# Reshaping a minibinder's interface with CymR

The target was CymR, a bacterial helix-turn-helix transcriptional regulator, and the starting design was a helical minibinder of 70 residues.

Target sequence: MKLTLRGYYAILALTTLARNLGQENQTRLEEIAEQHPIPETFLLQIFQTLKRSGLIQSKRGAHGGFQLARSPESIRLSEIIESVEGEILPSPMNERGEGAGLNDTCSALDSFWKELRDRVKEVFDSYSLADVTERVHNRKEPMYYI

Starting design: SELDELIDDIAYDEENMEEYYKKLIEIEKNNGNVSEEFLEKLKSFKDDKNPHLALLEIARELKRRIEAAQ

Modelled complex:
Amino acid sequence: MKLTLRGYYAILALTTLARNLGQENQTRLEEIAEQHPIPETFLLQIFQTLKRSGLIQSKRGAHGGFQLARSPESIRLSEIIESVEGEILPSPMNERGEGAGLNDTCSALDSFWKELRDRVKEVFDSYSLADVTERVHNRKEPMYYI
Amino acid sequence: SELDELIDDIAYDEENMEEYYKKLIEIEKNNGNVSEEFLEKLKSFKDDKNPHLALLEIARELKRRIEAAQ
Repeated sequence: MKLTLRGYYAILALTTLARNLGQENQTRLEEIAEQHPIPETFLLQIFQTLKRSGLIQSKRGAHGGFQLARSPESIRLSEIIESVEGEILPSPMNERGEGAGLNDTCSALDSFWKELRDRVKEVFDSYSLADVTERVHNRKEPMYYI
Repeated sequence: SELDELIDDIAYDEENMEEYYKKLIEIEKNNGNVSEEFLEKLKSFKDDKNPHLALLEIARELKRRIEAAQ
């Protein structure tokens, strides 16, 4: 995985939908493209992916637009990244195909790599879309209590 | 307009592209100035690597052609 402009803009667009949660009108494509200077066709490609992943839904018609399919608190940052960019830190051995004749050392390294990937995914899992939205659109001081 | 509504529907609904394609064909044929080149482009949208985006762009092109003729 690398975080590309597609992943970056996916997160920005989703924070706009999260901020608009509870409004009667769904969010129009044009509104998102104006708030974040993203080419509309690029944004549409991102939204096709997000719809197929079940993170957003759309409705046609005069009152149509996009909205989140789930609450922002339930949407993990890892889900967003993996839906748009693919698996976080995939094993290079997956590209060689199954049954590549790995020896014990290669298999051990691959297992260790997957353990590292799982720890990185846990970091992304610790943030929700709600957490990101608050940081991006609402710059409150962190609550700090000792 | 019907075409404006259709463009909007295409943008938000990729599941009914065949219905939208047929409506776009109908609009072009009723335009009074049918372009065979444009009809061929419409028929080819499914061959694009992103058929949904292709259909949307073709619909927007149709709107531009109609407005330019007025």

The binder's first helix lay against a patch of target loops and strands. There its D8 formed a salt bridge with target R28, its D9 rested on target R60, and its Y12 sat among target R28, L29, G65 and F66. Binder Y20, on the second helix, also reached target R60, while E14, in the loop between those helices, paired with target K51 and R52.

The binder's fourth helix met a helical stretch of the target. Binder H52 and the nearby loop residue N50 hydrogen-bonded to target Q48, L53 leaned on target T41 and Q45, and the binder's own R60 paired with target E40.

All structures here were predicted, and every verdict on binding was computed from them rather than measured. Each trial made substitutions in the binder and was compared with the baseline, the best design up to that point.

## 1. Y12->F

With Y12->F, computed binding went down. The tyrosine, on the first helix, had hydrogen-bonded to target R28 and the backbone of L29, while its own backbone bonded to target S58. Phenylalanine keeps the ring but lacks the hydroxyl, and the variant could not be placed reliably. This suggests that the site wanted a polar group as well as packing.

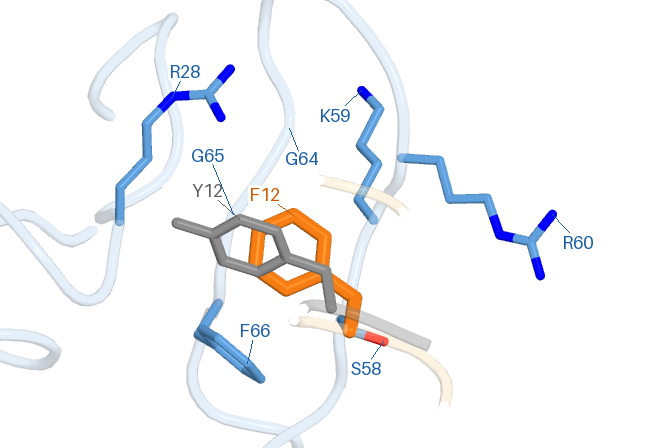
Y12->F beside target R28, S58, G65 and F66, with the old side chain gray, the new one orange and target residues blue. Only one of the repeated predictions is pictured each time, with dashes for its possible hydrogen bonds; some don't hold up in repeat predictions, and the text doesn't count them.

## 2. D8->Y/D13->W

The pair D8->Y/D13->W lowered computed binding. Binder D8 had paired with target R28, and D13, in the following loop, had only grazed target R60. The model gave no dependable pose. Trading acids for bulky rings may have suited this arginine-lined patch poorly, though neither substitution was tested alone.

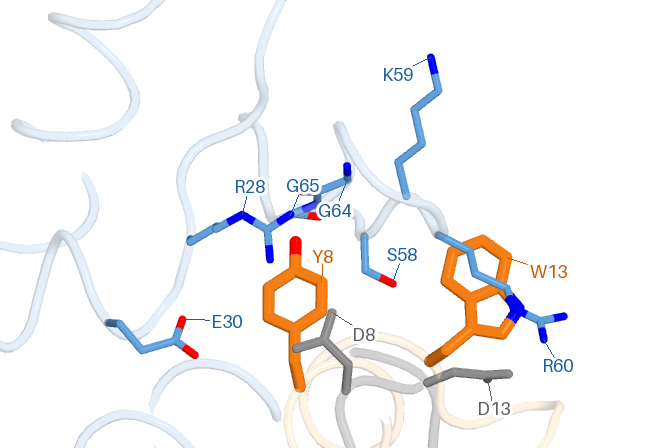
D8->Y/D13->W near target R28, E30 and R60.

## 3. R60->Q

Computed binding fell when the binder received R60->Q. This arginine on the fourth helix had formed a salt bridge with target E40. Glutamine is shorter and neutral, so losing the charge pair plausibly explains why the placement became uncertain.

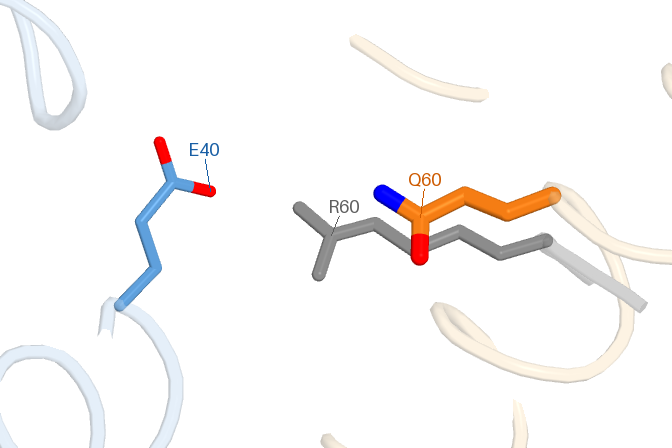
Binder R60->Q opposite target E40.

## 4. H52->E/L53->Y

Changing neighbors on the fourth helix, H52->E/L53->Y, sent computed binding down. The histidine had bonded to target Q48, and the leucine had rested against target T41 and Q45. No trustworthy pose emerged, so the cause could have been the added charge, the larger ring or both.

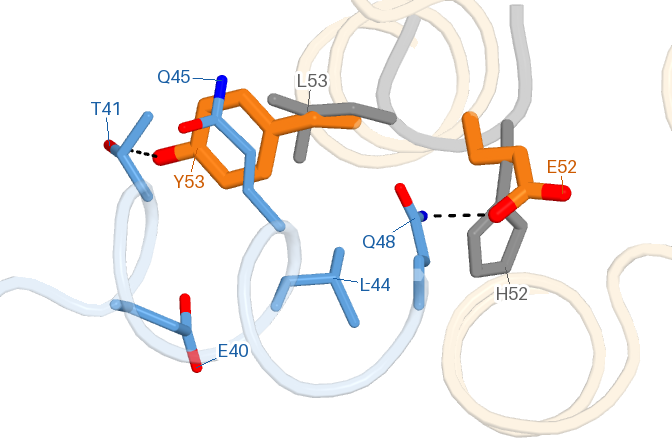
H52->E/L53->Y facing target T41, L44, Q45 and Q48.

## 5. H52->Q

With H52->Q, computed binding went up. Glutamine kept the hydrogen bond that histidine had made to target Q48, while elsewhere binder Y12 lost its bond to target R28. A flexible, neutral amide may fit Q48 more comfortably, but the contacts alone did not explain the gain. Q52 entered the baseline.

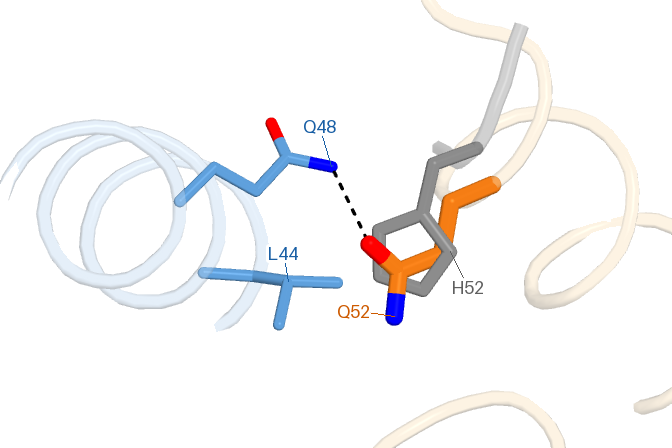
H52->Q beside target L44 and Q48.

## 6. D8->F/Y20->F

The substitutions D8->F/Y20->F reduced computed binding. Both removed a polar group that had engaged a target arginine: the carboxylate of D8 at R28 and the hydroxyl of Y20 at R60. Phenylalanine can supply neither interaction, a possible reason the model failed to settle on a pose, although the two effects could not be separated.

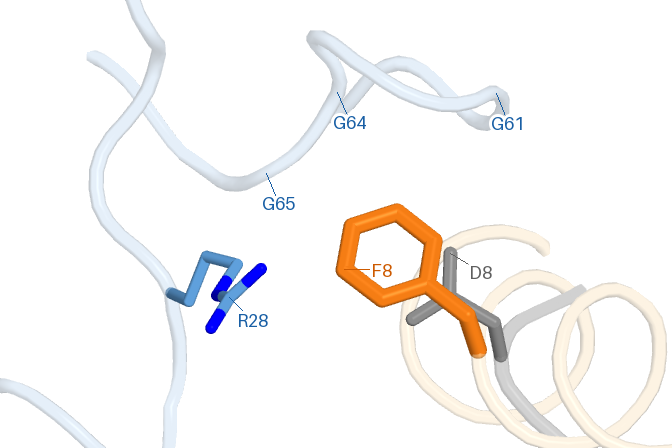
D8->F near target R28, G61 and G65.

## 7. Y12->F

When Y12->F was tried on the Q52 baseline, computed binding dropped sharply. Here the tyrosine had packed against target R28, L29, R60, G65 and F66 and still bonded to the L29 backbone. The variant again lacked a reliable pose. The hydroxyl therefore seemed to matter even without a bond to R28.

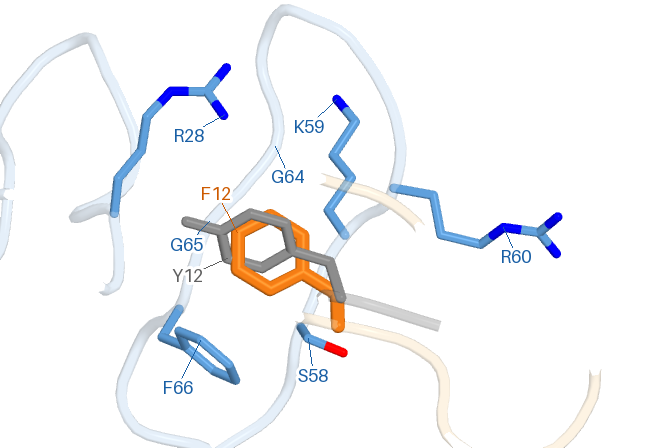
Y12->F among target R28, S58, R60, G65 and F66.

## 8. Y20->E

Computed binding declined with Y20->E. From the second helix, the tyrosine had hydrogen-bonded to target R60. Glutamate might seem a natural partner for arginine, yet the binder's position became uncertain. The shorter side chain may have fallen short, or the ring may have helped support the binder's fold.

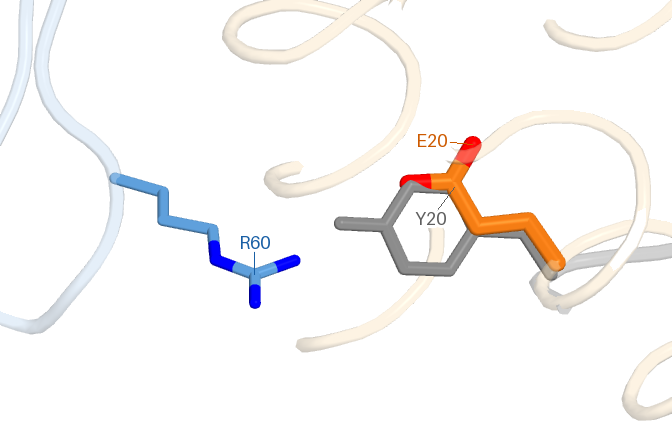
Y20->E opposite target R60.

## 9. D9->N/E57->Q

After D9->N/E57->Q, computed binding stayed about level. On the first helix, asparagine kept the aspartate's packing against target R60 but gave up the salt bridge seen in this baseline. On the fourth, binder residue 57 only brushed target T41 in either form. Neither charge appeared essential, and the baseline was retained.

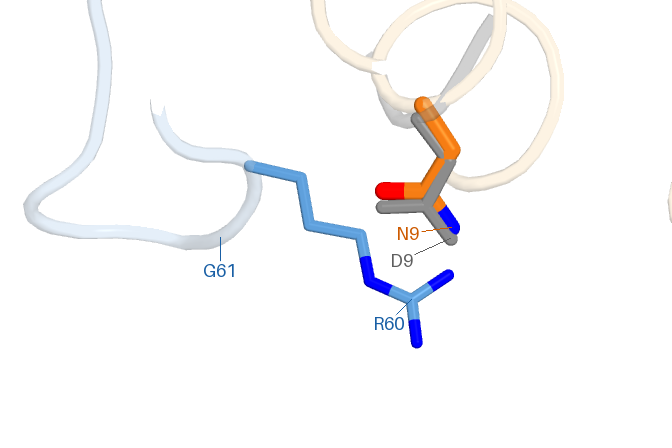
D9->N beside target R60 and G61.

## 10. D8->S/L53->I

Computed binding rose with D8->S/L53->I. Serine replaced the salt bridge to target R28 with a hydrogen bond. Isoleucine kept the leucine's contacts with target T41 and Q45 and also reached L44, so its branched shape may have fitted that helix more snugly. Both were carried forward, with their individual contributions unresolved.

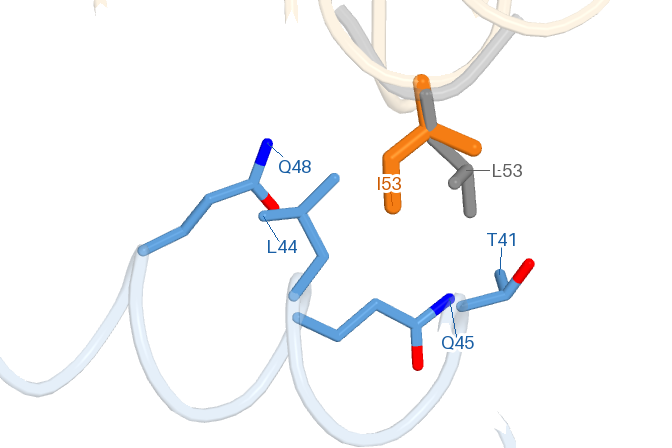
L53->I against target T41, L44, Q45 and Q48.

## 11. E14->Q

The substitution E14->Q brought computed binding down. In this baseline the loop glutamate had made only glancing contact with target K51, and glutamine merely skimmed Q48 and K51. The contacts explained little, though attraction between the acid and nearby positive charges may have been lost.

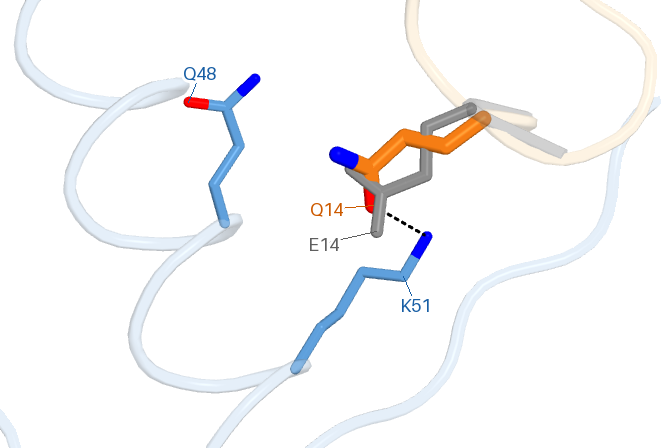
E14->Q near target Q48 and K51.

## 12. D9->Y/E19->I

With D9->Y/E19->I, computed binding went down. Tyrosine kept the contact with target R60 and added G61, while binder E5 and S8 gained contacts around target G61 and A62. On the second helix, isoleucine lost the glutamate's faint touch on target R60. The extra contacts did not pay off, perhaps because acids had been removed near that arginine.

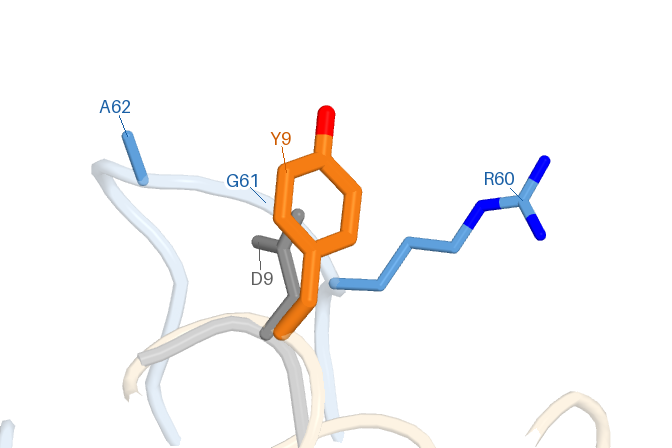
D9->Y along target R60, G61 and A62.

## 13. Y12->D/R60->W

Computed binding fell steeply for Y12->D/R60->W, which altered both ends of the interface. Aspartate is probably too short to cover the surface that tyrosine had occupied between target R28 and F66, and tryptophan cannot form a salt bridge with target E40. With no credible pose, the loss could not be assigned to either.

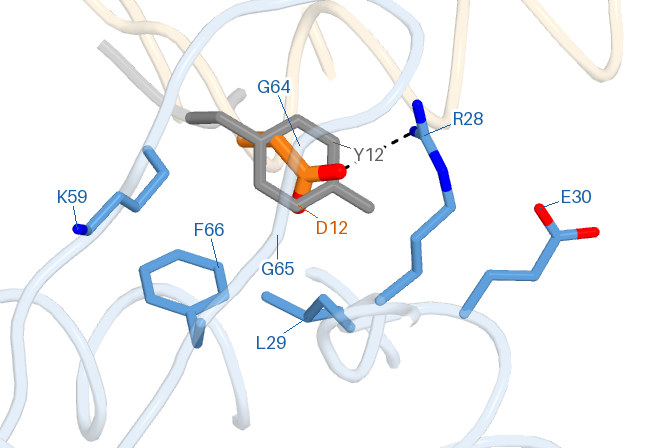
Y12->D among target R28, L29, E30 and F66.

## 14. N50->Q

Lengthening a loop residue with N50->Q lowered computed binding. Asparagine had hydrogen-bonded to target Q48, whereas glutamine only grazed Q45 and Q48. The amide chemistry was unchanged, so the extra methylene probably moved it out of bonding position.

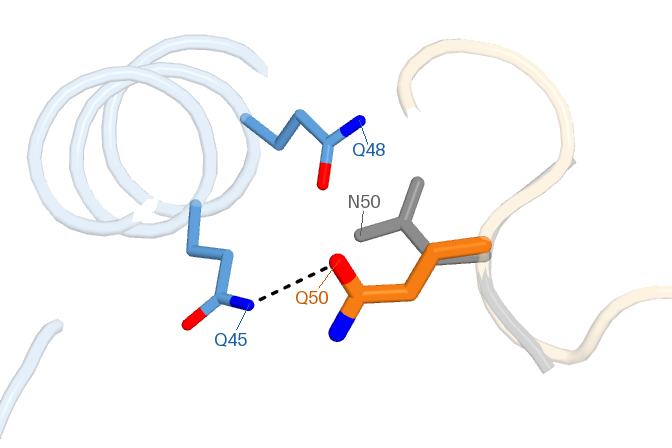
N50->Q beside target Q45 and Q48.

## 15. A11->I

With A11->I, computed binding climbed. The alanine on the first helix had scarcely reached target L44 and F66, but isoleucine packed against L29 and F66. The larger nonpolar side chain appeared to fill unused space over a hydrophobic patch. I11 joined the baseline.

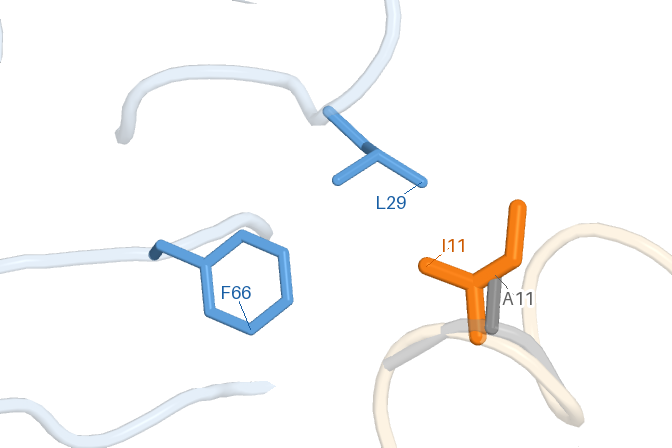
A11->I against target L29 and F66.

## 16. Y12->E/R60->K

The combination Y12->E/R60->K left computed binding essentially unchanged. Glutamate gave up the tyrosine's contacts with target L29 and R60, but still packed on R28, G65 and F66 and kept the backbone bond to S58. It also formed a salt bridge with R28, while lying close to the like-charged target E30. Lysine preserved the pairing with target E40.

Nearby, binder S8 switched its hydrogen bond from target R28 to E30, I11 reached E30, and binder E19 paired with target R60. Gains and losses seemed to balance, and neither substitution was kept.

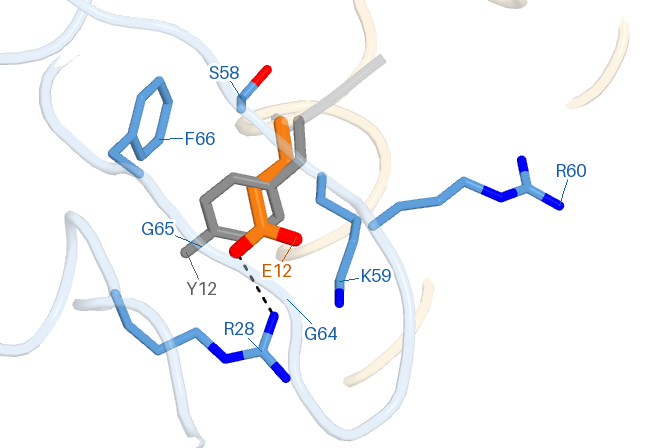
Y12->E among target R28, S58, G65 and F66.

## 17. Y12->E/E57->V

For Y12->E/E57->V, computed binding went up. Glutamate again replaced the ring with a salt bridge to target R28, retaining the packing on G65 and F66 and the backbone bond to S58 despite the nearby E30. Binder S8 and I11 again engaged target E30, and Q52 now packed on target L44.

Valine, like the glutamate before it, hardly touched target T41. The difference from the previous trial could reflect V57, the retained binder R60 or both, so E12 could not take sole credit. Both substitutions passed into the baseline.

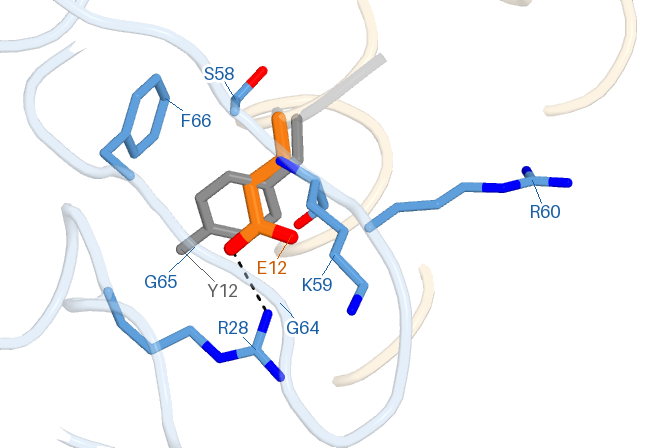
Y12->E beside target R28, S58, R60 and F66.

## 18. I11->E

Computed binding plunged with I11->E. Isoleucine had packed against target L29, E30 and F66, and the variant had no reliable pose. Glutamate would put a charge on that largely nonpolar patch, close to the target's acidic E30. Together with the earlier gain over alanine, this pointed to a preference for hydrophobic bulk.

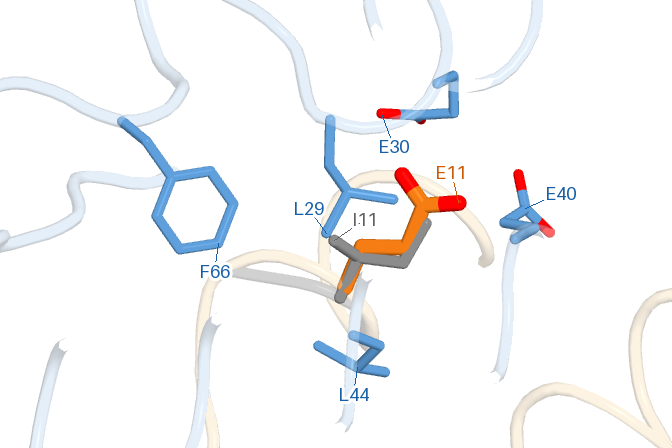
I11->E overlaid on the baseline's pose, near target L29, E30 and F66.

## 19. E12->W/R60->Y

The pair E12->W/R60->Y drove computed binding far down. The replaced residues had formed salt bridges with target R28 and E40, respectively, and neither aromatic ring could reproduce them. Tryptophan may also have crowded the site, but the pose was too uncertain to tell.

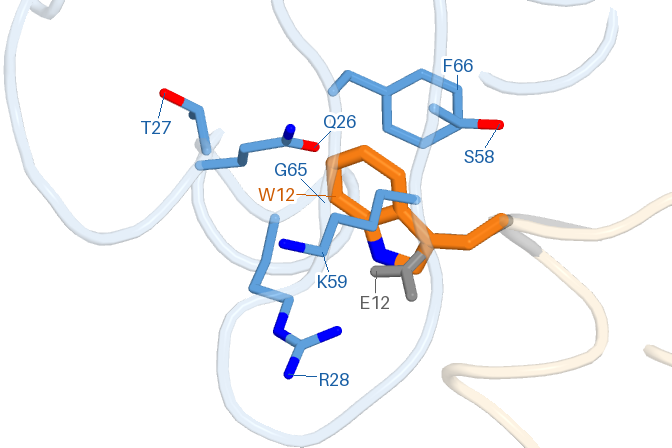
E12->W overlaid on the baseline's pose, near target R28, S58 and F66.

## What the predictions favor against CymR

The best design came from trial 17 and carried D8->S/A11->I/Y12->E/H52->Q/L53->I/E57->V. Its computed binding was far above that of the start, and its interface was predicted with confidence.

Final design: SELDELISDIIEDEENMEEYYKKLIEIEKNNGNVSEEFLEKLKSFKDDKNPQIALLVIARELKRRIEAAQ

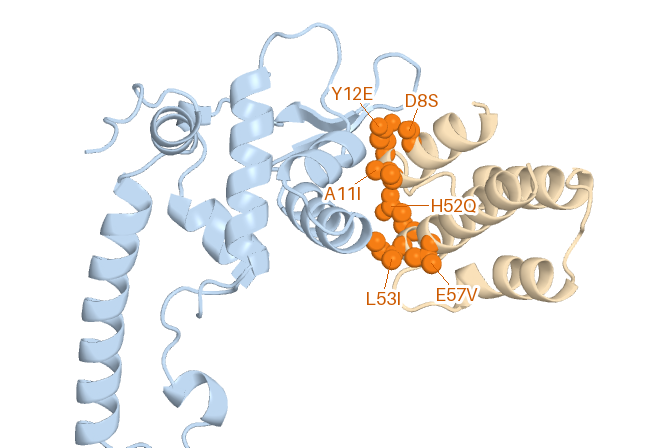
The final complex, with the target pale blue, the binder pale orange and side chains that differ from the start as orange spheres.

On the binder's first helix, the predictions favored a branched hydrophobic residue at position 11 to cover target L29 and F66. Position 12 accepted tyrosine or glutamate, both long enough to pack against target G65 and F66 while offering a polar tip to R28. A small polar serine served at position 8. Around target R60 and K51, the favored designs kept binder D13, E14 and Y20.

Against the target's helical face, the predictions favored neutral amides for Q48, with asparagine at binder position 50 and glutamine at 52. Isoleucine at 53 covered target T41, L44 and Q45, and binder L56 rested on E40. That target glutamate called for a positive partner at binder position 60, where arginine was retained and lysine was tolerated in a paired change.

The predictions argued against an acid at binder position 11 or 20, phenylalanine at 12, a longer amide at 50, and removing the charge at 14 or 60. Every variant that introduced an aromatic ring also fared worse, though most carried a second substitution. The best computed binding came from close nonpolar packing bordered by polar groups of suitable length and charge.